# Tuning an antibody against a bacterial acyltransferase

The antibody covers a surface where aromatic side chains, from helices and loops, lie beside strands rich in arginine. This surface belongs to dTDP-4-amino-4,6-dideoxy-D-galactose acyltransferase from Enterobacteriaceae. All structures and binding effects described here are computed, not measured.

Target sequence: MNNVSDSGAVVAQETDIPALRQLASAAFAQSRFRAPWYAPDASGRFYAQWIENAVRGTFDHQCLILRAASGDIRGYVSLRELNATDARIGLLAGRGAGAELMQTALNWAYARGKTTLRWRPRWATPPRLNDTYKVVRM

Starting antibody Fv: VH: EVQLVESGGGLVQPGGSLRLSCAASGFTIELSIIHWVRQAPGKGLEWVAATDVLEGEETYADSVKGRFTISADTSKNTAYLQMNSLRAEDTAVYYCARIDELGNLYLDYWGQGTLVTVSS VL: DIQMTQSPSSLSASVGDRVTITCRASQSIRYFLAWYQQKPGKAPKLLIYSASNLQSGVPSRFSGSRSGTDFTLTISSLQPEDFATYYCQQNYVGSTFGQGTKVEIK

Predicted structure:
């Protein structure tokens, strides 16, 4: 069985927050962020705050990132433990990185003794990310 | 101007059912986690259930699992707690509370509470 | 389940006293701990989040700290309006409240 070391993912640092906020604000949107309840940019601010809190461990427990050779963030995933058996993905995004990010999340959950990993996709514009989906059981 | 208002409490016999409502204003429940917390007369706070509407997840305390169902109607901006097979030990004031829209993950606004009395 | 053991269950203190209330988690909960104040007949009010951060609008005489799995709420100079019951809550995995500490003035 493969472990986290084969994924290349690293723990996001506070210095990554500005870039992650920009990426998350553009990557996710939900129709529930509609007038008159919310301003047009509310969706972007919501997800930017989510990923920042994940990096700080003040909402999701941890944020992991994949870097391209350029040093740019190629993908990211935020994660939290829910109970003794379950963990969940908060935000997961990265063009062409979905399988790597899912494996990163599974390894993270496995290292913490979990048997179930949960996830609900939230993309604003559907890319071809066939390798990301809700996981009910490990 | 965030507000949460509970309703639907009352007197019910053991084995009966009640549905509590938590009407929200000043925010949308679609972006929040709504918690139900109860307090038996003269006792401490006991967490009952949570619905993470964004994640589509519901969690329950062991003491109510299988008897209570939490849900939400986003068109009415209202969360619900359906309580079935009620027992005397379910007698309590029931509060709904929220975690803000991704502030720090704690119950920042609470309703006034609604009393449920289960008595023969 | 993560148990939260809160102490003392009650205390009496005079205005101006320094009051300390503790909670111990049965396992690591990192900084996922909150403190609430509840006055008779009212809903609880959030005081401290993430173990040590003061909620907006809460007087600076309230503070929170963590040492391992031990968490402390301190009121540096007790005021008459601080008569209340105080609860800790973990929100790391699931959610659990401590049993409460009643603070009586006098």
């Amino acid at each position: 069985m493969n472990n986290v070391s084969d994924s290349g993912a690293v723990v996001a640092q506070e210095t990554d927050i500005p870039a992650l906020r920009q990426l998350a604000s553009a990557a996710f949107a939900q129709s529930r962020f509609r007038a008159p309840w919310y301003a047009p940019d509310a969706s972007g601010r919501f997800y930017a705050q989510w990923i920042e809190n994940a990096v700080r461990g003040t909402f999701d427990h941890q944020c992991l990132i994949l870097r391209a050779a350029s040093g740019d963030i190629r993908g990211y995933v935020s994660l939290r433990e829910l109970n003794a058996t379950d963990a969940r993905i908060g935000l997961l995004a990265g063009r062409g990185a979905g399988a790597e990010l899912m494996q990163t999340a599974l390894n993270w959950a496995y290292a913490r003794g979990k048997t179930t990993l949960r996830w609900r996709p939230r993309w604003a514009t559907p890319p071809r990310l066939n390798d990301t989906y809700k996981v009910v059981r490990m | 101007e965030v507000q949460l208002v509970e309703s639907g409490g009352g007197l019910v016999q053991p084995g009966g059912s009640l549905r509590l409502s938590c009407a929200a204003s000043g925010f949308t429940i679609e972006l929040s986690i709504i918690h139900w917390v109860r307090q038996a007369p003269g006792k401490g706070l006991e967490w009952v259930a949570a619905t993470d509407v964004l994640e589509g997840e519901e969690t329950y305390a062991d003491s109510v699992k299988g008897r209570f169902t939490i849900s939400a109607d986003t068109s009415k901006n209202t969360a619900y707690l359906q309580m079935n097979s009620l027992r005397a030990e379910d007698t309590a004031v029931y509060y709904c509370a929220r975690i803000d829209e991704l502030g720090n993950l704690y119950l920042d606004y609470w309703g006034q509470g609604t009393l449920v009395t289960v008595s023969s | 389940d993560i148990q939260m053991t809160q102490s003392p269950s009650s205390l009496s203190a005079s205005v101006g006293d320094r009051v300390t209330i503790t909670c111990r988690a049965s396992q690591s909960i990192r900084y996922f701990l909150a403190w609430y104040q509840q006055k008779p007949g009212k809903a609880p009010k959030l005081l401290i989040y993430s173990a040590s951060n003061l909620q907006s609008g809460v007087p600076s005489r309230f503070s929170g700290s963590r040492s391992g799995t031990d968490f402390t709420l301190t009121i540096s100079s007790l005021q008459p309006e601080d008569f209340a019951t105080y609860y800790c809550q973990q929100n790391y995995v699931g959610s659990t409240f401590g049993q409460g500490t009643k603070v009586e003035i006098k």

Heavy- and light-chain residues carry the prefixes H: and L:, and unprefixed residues are the target's. Numbering runs sequentially along each chain and follows no antibody scheme. Each candidate is compared with the parent, the best design so far.

## Candidate 1

H:p.Glu55Met + L:p.Tyr92Phe is predicted to be helpful. In CDR-H2, H:Glu55 forms a salt bridge with Arg122, whereas methionine packs against Trp50, Arg88 and Gly90. In CDR-L3, removing the tyrosine hydroxyl costs a hydrogen bond to Glu81, but L:Phe92 keeps its hold on His61 and adds a backbone hydrogen bond to Arg80. Nonpolar packing may be worth more here than the lost polar contacts, though neither mutation is tested alone. This candidate becomes the parent.

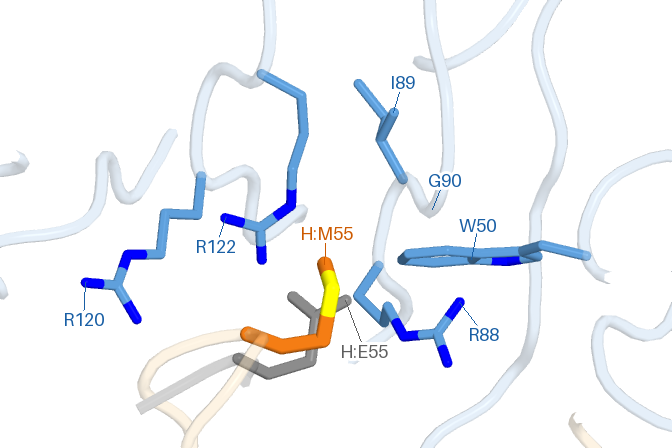
H:p.Glu55Met near Trp50, Arg88, Gly90 and Arg122, with the old side chain gray, the new one orange and target residues blue. In every panel, a dashed line is a polar contact in that particular model; the text follows the consensus of the predictions, so the two can differ.

## Candidate 2

H:p.Gly56Asn + L:p.Tyr31His + L:p.Asn91Gln is predicted to be harmless but brings no gain, so the parent stays. H:56 only grazes Arg120 with either residue, and L:31 has no stable contact. L:91 bonds to Arg80 through its backbone, which a different side chain can leave intact.

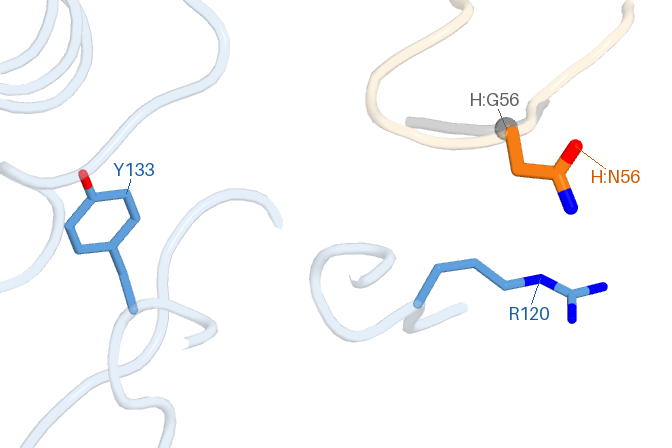
H:p.Gly56Asn beside Arg120 and Tyr133.

## Candidate 3

The prediction for H:p.Leu105Arg + L:p.Arg30Gly is neutral, and the parent is retained. In CDR-H3, arginine rests against Phe59 as leucine does, while bringing a like charge near Arg80. In CDR-L1, glycine gives up the packing and hydrogen bond that L:Arg30 makes with His61. Both changes look unfavorable, so the contacts do not explain the tolerance.

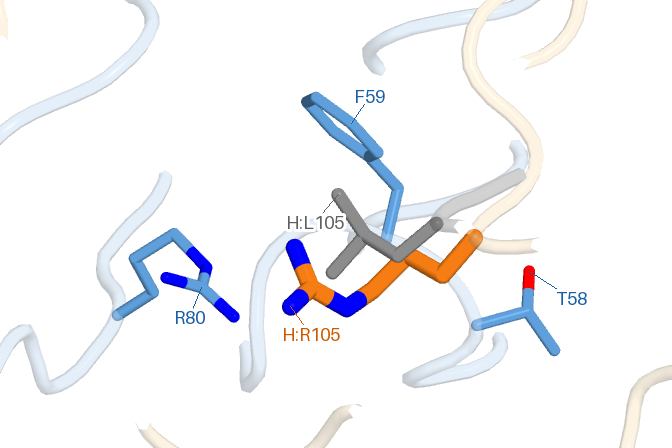
H:p.Leu105Arg with Thr58, Phe59 and Arg80.

## Candidate 4

H:p.Leu54Met + H:p.Leu105Thr + L:p.Arg30His is predicted to be harmful and is discarded. H:Met54 still packs against Phe46, Trp50 and Arg122, but loses backbone hydrogen bonds to Arg32 and Arg122. H:Thr105 stays on Phe59, while L:His30 lets go of His61. Since Candidate 3 tolerates losing the His61 contact, the disturbed CDR-H2 backbone is a plausible, unproven cause.

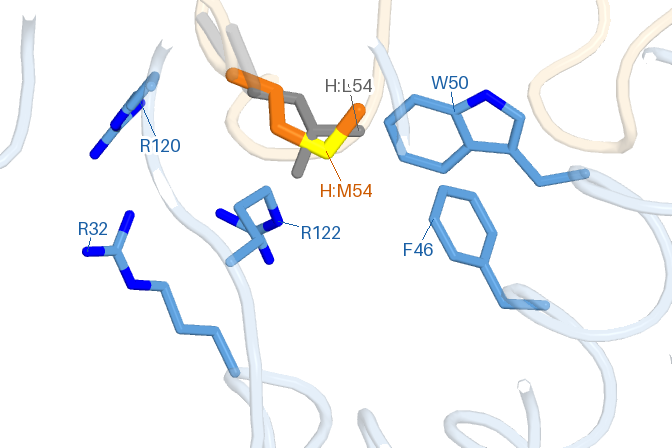
H:p.Leu54Met among Arg32, Phe46, Trp50, Arg120 and Arg122.

## Candidate 5

With H:p.Thr28Ser + H:p.Asp52Glu + H:p.Leu105Ala, the predicted effect is helpful. In CDR-H1, H:Ser28 packs and forms a backbone hydrogen bond with Tyr38, which threonine only brushes. H:Asp52 has no stable partner, but glutamate, longer by a methylene, makes a salt bridge with Arg88. H:Glu57 meanwhile switches from Arg88 to Arg118, and the H:Glu58 backbone also bonds to Arg118.

H:Ala105 largely withdraws from Phe59, and L:Phe32 leaves His61. Better pairing of acids with arginines may outweigh these losses, although no mutation is isolated. All three enter the parent.

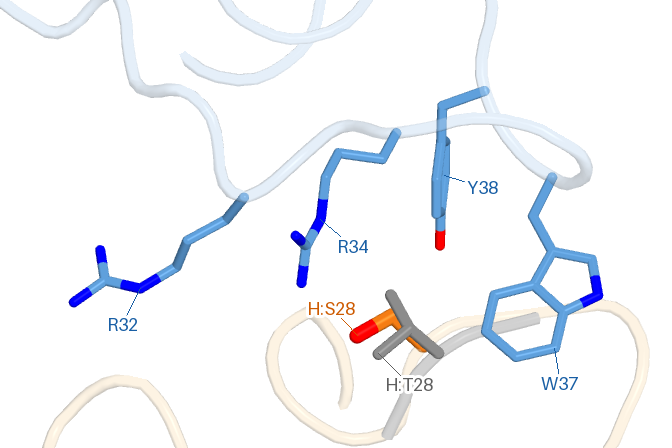
H:p.Thr28Ser near Arg32, Trp37 and Tyr38.

## Candidate 6

H:p.Glu101Pro is predicted to be helpful on its own. In CDR-H3, the glutamate lies against Phe46 and Phe59, a poor setting for a charge. Proline packs against Trp50 and Phe59, and neighboring H:Leu102 also reaches Trp50. A nonpolar ring probably suits this aromatic patch and may stiffen the loop. The gain comes despite lost hydrogen bonds from H:Ser28 to Tyr38 and from H:Asn104 to Thr58. Proline is carried forward.

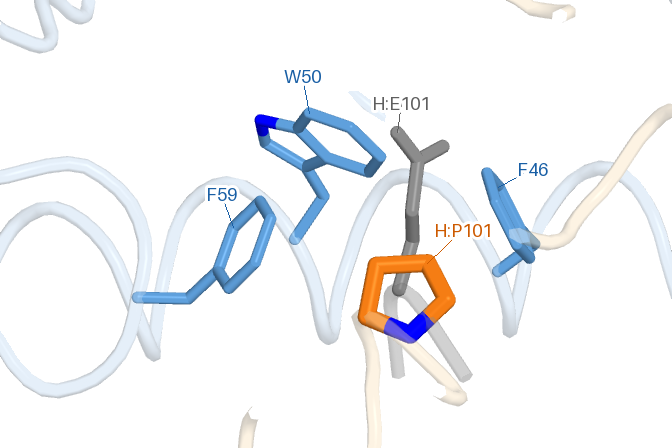
H:p.Glu101Pro with Phe46, Trp50 and Phe59.

## Candidate 7

H:p.Asn104His is predicted to make no real difference, leaving the parent in place. Neither side chain at this CDR-H3 position holds a lasting contact. Elsewhere, L:Phe32 regains His61 and H:Leu102 slips off Trp50, with no evident net effect.

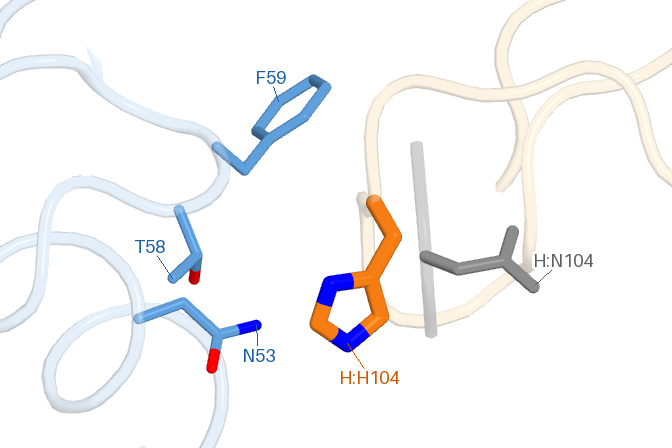
H:p.Asn104His near Asn53, Thr58 and Phe59.

## Candidate 8

For H:p.Ser28Leu + L:p.Phe92Leu + L:p.Val93Pro, the prediction is harmful, and the parent stands. H:Leu28 keeps the packing on Tyr38, as L:Pro93 does on Glu81 and Asn83. L:Leu92 still touches His61 but loses its backbone hydrogen bond there, and L:Arg30 also detaches from His61. Proline restricts backbone angles and leucine lacks a flat ring, so either could unsettle CDR-L3 against the target's strands.

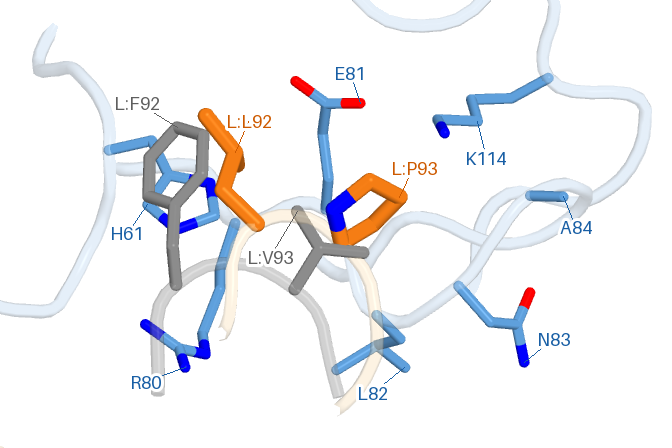
L:p.Val93Pro + L:p.Phe92Leu beside His61, Arg80, Glu81 and Asn83.

## Candidate 9

H:p.Glu52Pro + H:p.Thr59Gln + L:p.Arg30Glu is predicted to be very harmful and is dropped. Proline removes the salt bridge from H:52 to Arg88, and the bridge from H:Glu57 to Arg118 goes too. H:Met55 shifts from Arg88 and Gly90 toward Phe46 and Phe59. H:Gln59 retains Leu82, while L:Glu30 loses His61. The breadth of the CDR-H2 disruption suggests that this loop accounts for much of the decline.

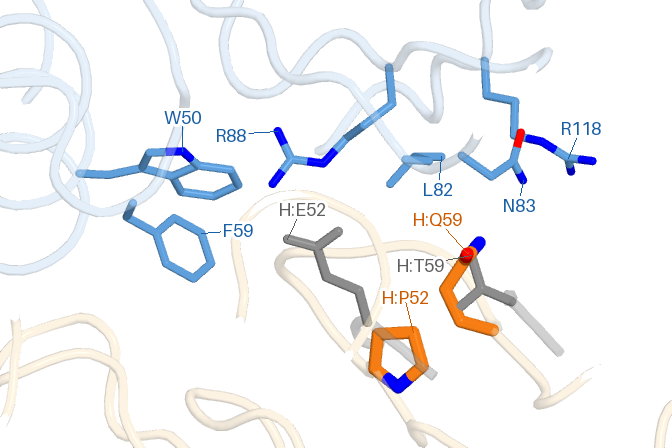
H:p.Thr59Gln + H:p.Glu52Pro with Leu82, Arg88 and Arg118.

## Candidate 10

H:p.Glu30Tyr + H:p.Glu58Gln comes out harmless in the prediction, without displacing the parent. In CDR-H1, tyrosine gives up the salt bridge with Arg32 but still packs against it, as aromatic rings often do with arginine. H:Gln58 preserves the backbone hydrogen bond to Arg118. Neither negative charge appears essential.

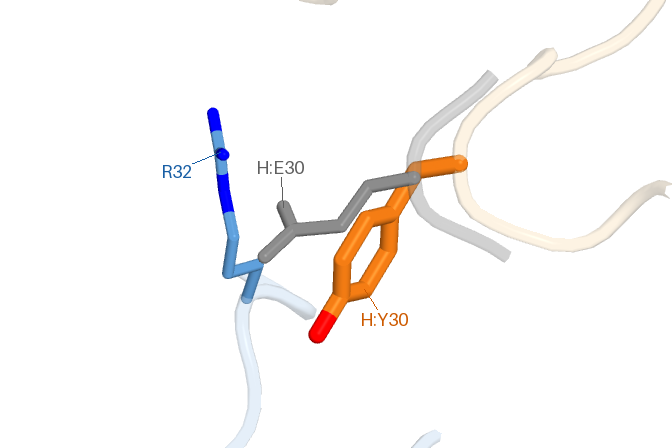
H:p.Glu30Tyr next to Arg32.

## Candidate 11

A strongly harmful effect is predicted for H:p.Leu54Asp + H:p.Gly56Trp + H:p.Leu102His, which is set aside. H:Asp54 gains a salt bridge with Arg122 but abandons Arg32 and Phe46, and bulky H:Trp56 leans on Arg120. H:His102 keeps Phe46 and Gln49 while losing Trp50 and its backbone bond to Asn53. H:Pro101 loses Trp50 as well. Replacing both leucines with polar residues probably weakens the hydrophobic core of the interface more than the new contacts can repay.

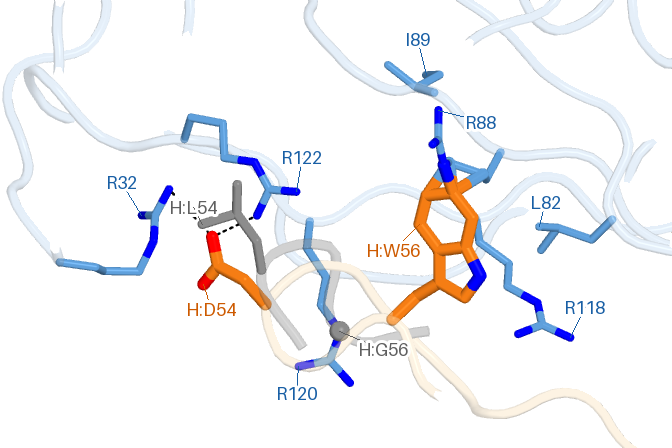
H:p.Leu54Asp + H:p.Gly56Trp near Arg32, Arg120 and Arg122.

## Candidate 12

H:p.Glu58Trp + L:p.Arg30Asn is predicted to be severely harmful, so the parent is kept. H:Trp58 maintains the backbone bond to Arg118, L:Asn30 loses His61, and H:Leu102 leaves Trp50. Candidates 3 and 7 tolerate similar losses, so the contacts do not explain a decline this large. Glutamine is accepted at H:58, which makes tryptophan's bulk a possible cause.

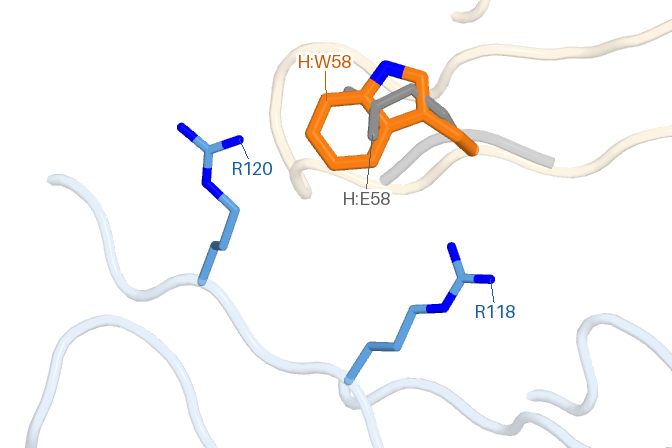
H:p.Glu58Trp beside Arg118 and Arg120.

## Candidate 13

L:p.Val93Ala is predicted to be harmless, with no advantage over the parent, which stays. The smaller side chain keeps Glu81 but no longer reaches Asn83, while L:Phe92 picks up packing on Glu81. Valine's extra bulk seems to contribute little.

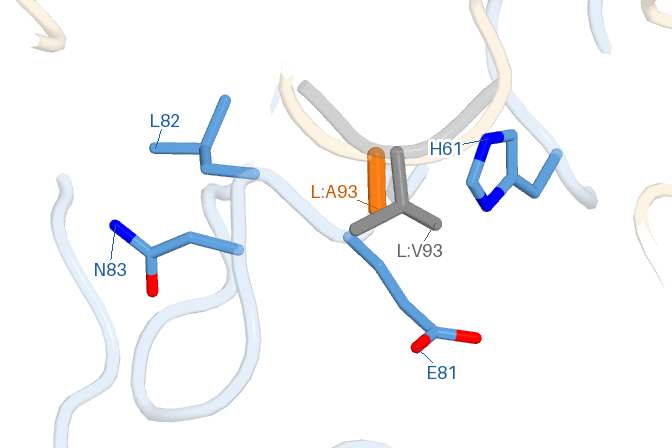
L:p.Val93Ala with His61, Glu81, Leu82 and Asn83.

## Candidate 14

Predicted binding is essentially unchanged by L:p.Tyr31Asn, and the mutation is not adopted. Like tyrosine and histidine, asparagine finds no stable partner at this CDR-L1 position. The H:Leu102 bond to Asn53 disappears, as it does in neutral Candidates 10 and 13, so it appears dispensable.

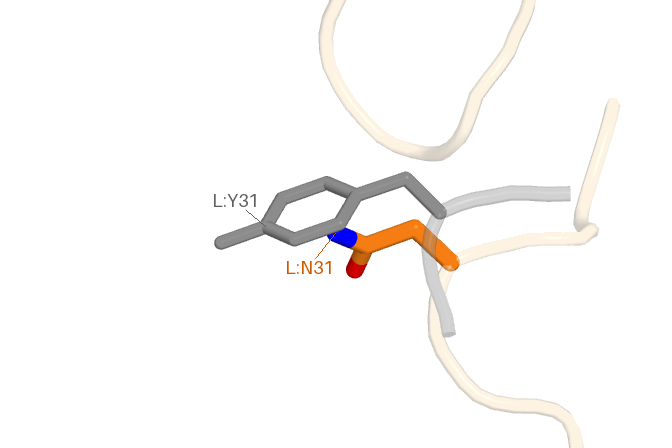
L:p.Tyr31Asn, with no target residue close enough to be drawn.

## The resulting design

The best design is Candidate 6, which carries H:p.Thr28Ser + H:p.Asp52Glu + H:p.Glu55Met + H:p.Glu101Pro + H:p.Leu105Ala + L:p.Tyr92Phe. It is predicted to bind much better than the starting antibody, and its interface is modelled with confidence.

Final sequence: VH: EVQLVESGGGLVQPGGSLRLSCAASGFSIELSIIHWVRQAPGKGLEWVAATEVLMGEETYADSVKGRFTISADTSKNTAYLQMNSLRAEDTAVYYCARIDPLGNAYLDYWGQGTLVTVSS VL: DIQMTQSPSSLSASVGDRVTITCRASQSIRYFLAWYQQKPGKAPKLLIYSASNLQSGVPSRFSGSRSGTDFTLTISSLQPEDFATYYCQQNFVGSTFGQGTKVEIK

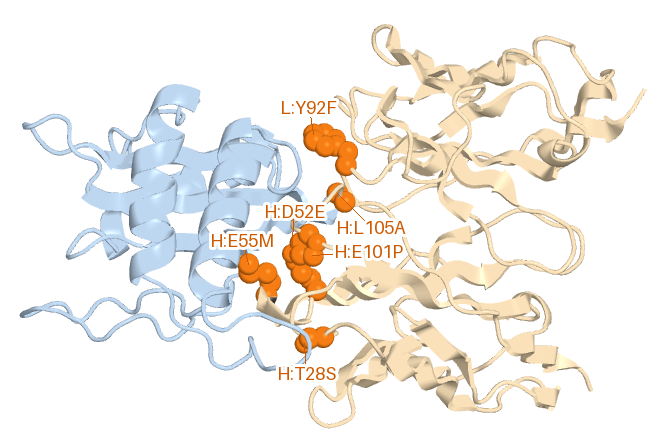
The final complex, with the target pale blue, the antibody pale orange and side chains that differ from the start as orange spheres.

## What this target wants

The predictions favor nonpolar side chains over the aromatic patch of Phe46, Trp50 and Phe59: leucine at H:54 and H:102, methionine at H:55 and proline at H:101. Only the proline's benefit is isolated. H:Leu31 extends this packing to Phe33 and Tyr38.

Beside that patch, the favored designs pair H:Glu52 with Arg88 and H:Glu57 with Arg118. Charge is not favored at every arginine, since designs with an acid bridging to Arg122 fare worse than their nonpolar counterparts. On the light chain, L:Phe92 packs against His61, while the CDR-L3 backbone bonds to His61, Arg80 and Leu82.

There is room for variation at H:30, H:104 and L:31, and for alanine at L:93. The predictions argue against polar replacements for the core leucines, proline at H:52 or L:93, and tryptophan at H:56 or H:58, though each warning rests on combined mutations. L:Arg30 is prudent to keep, because its removal is tolerated only in the candidate with glycine there.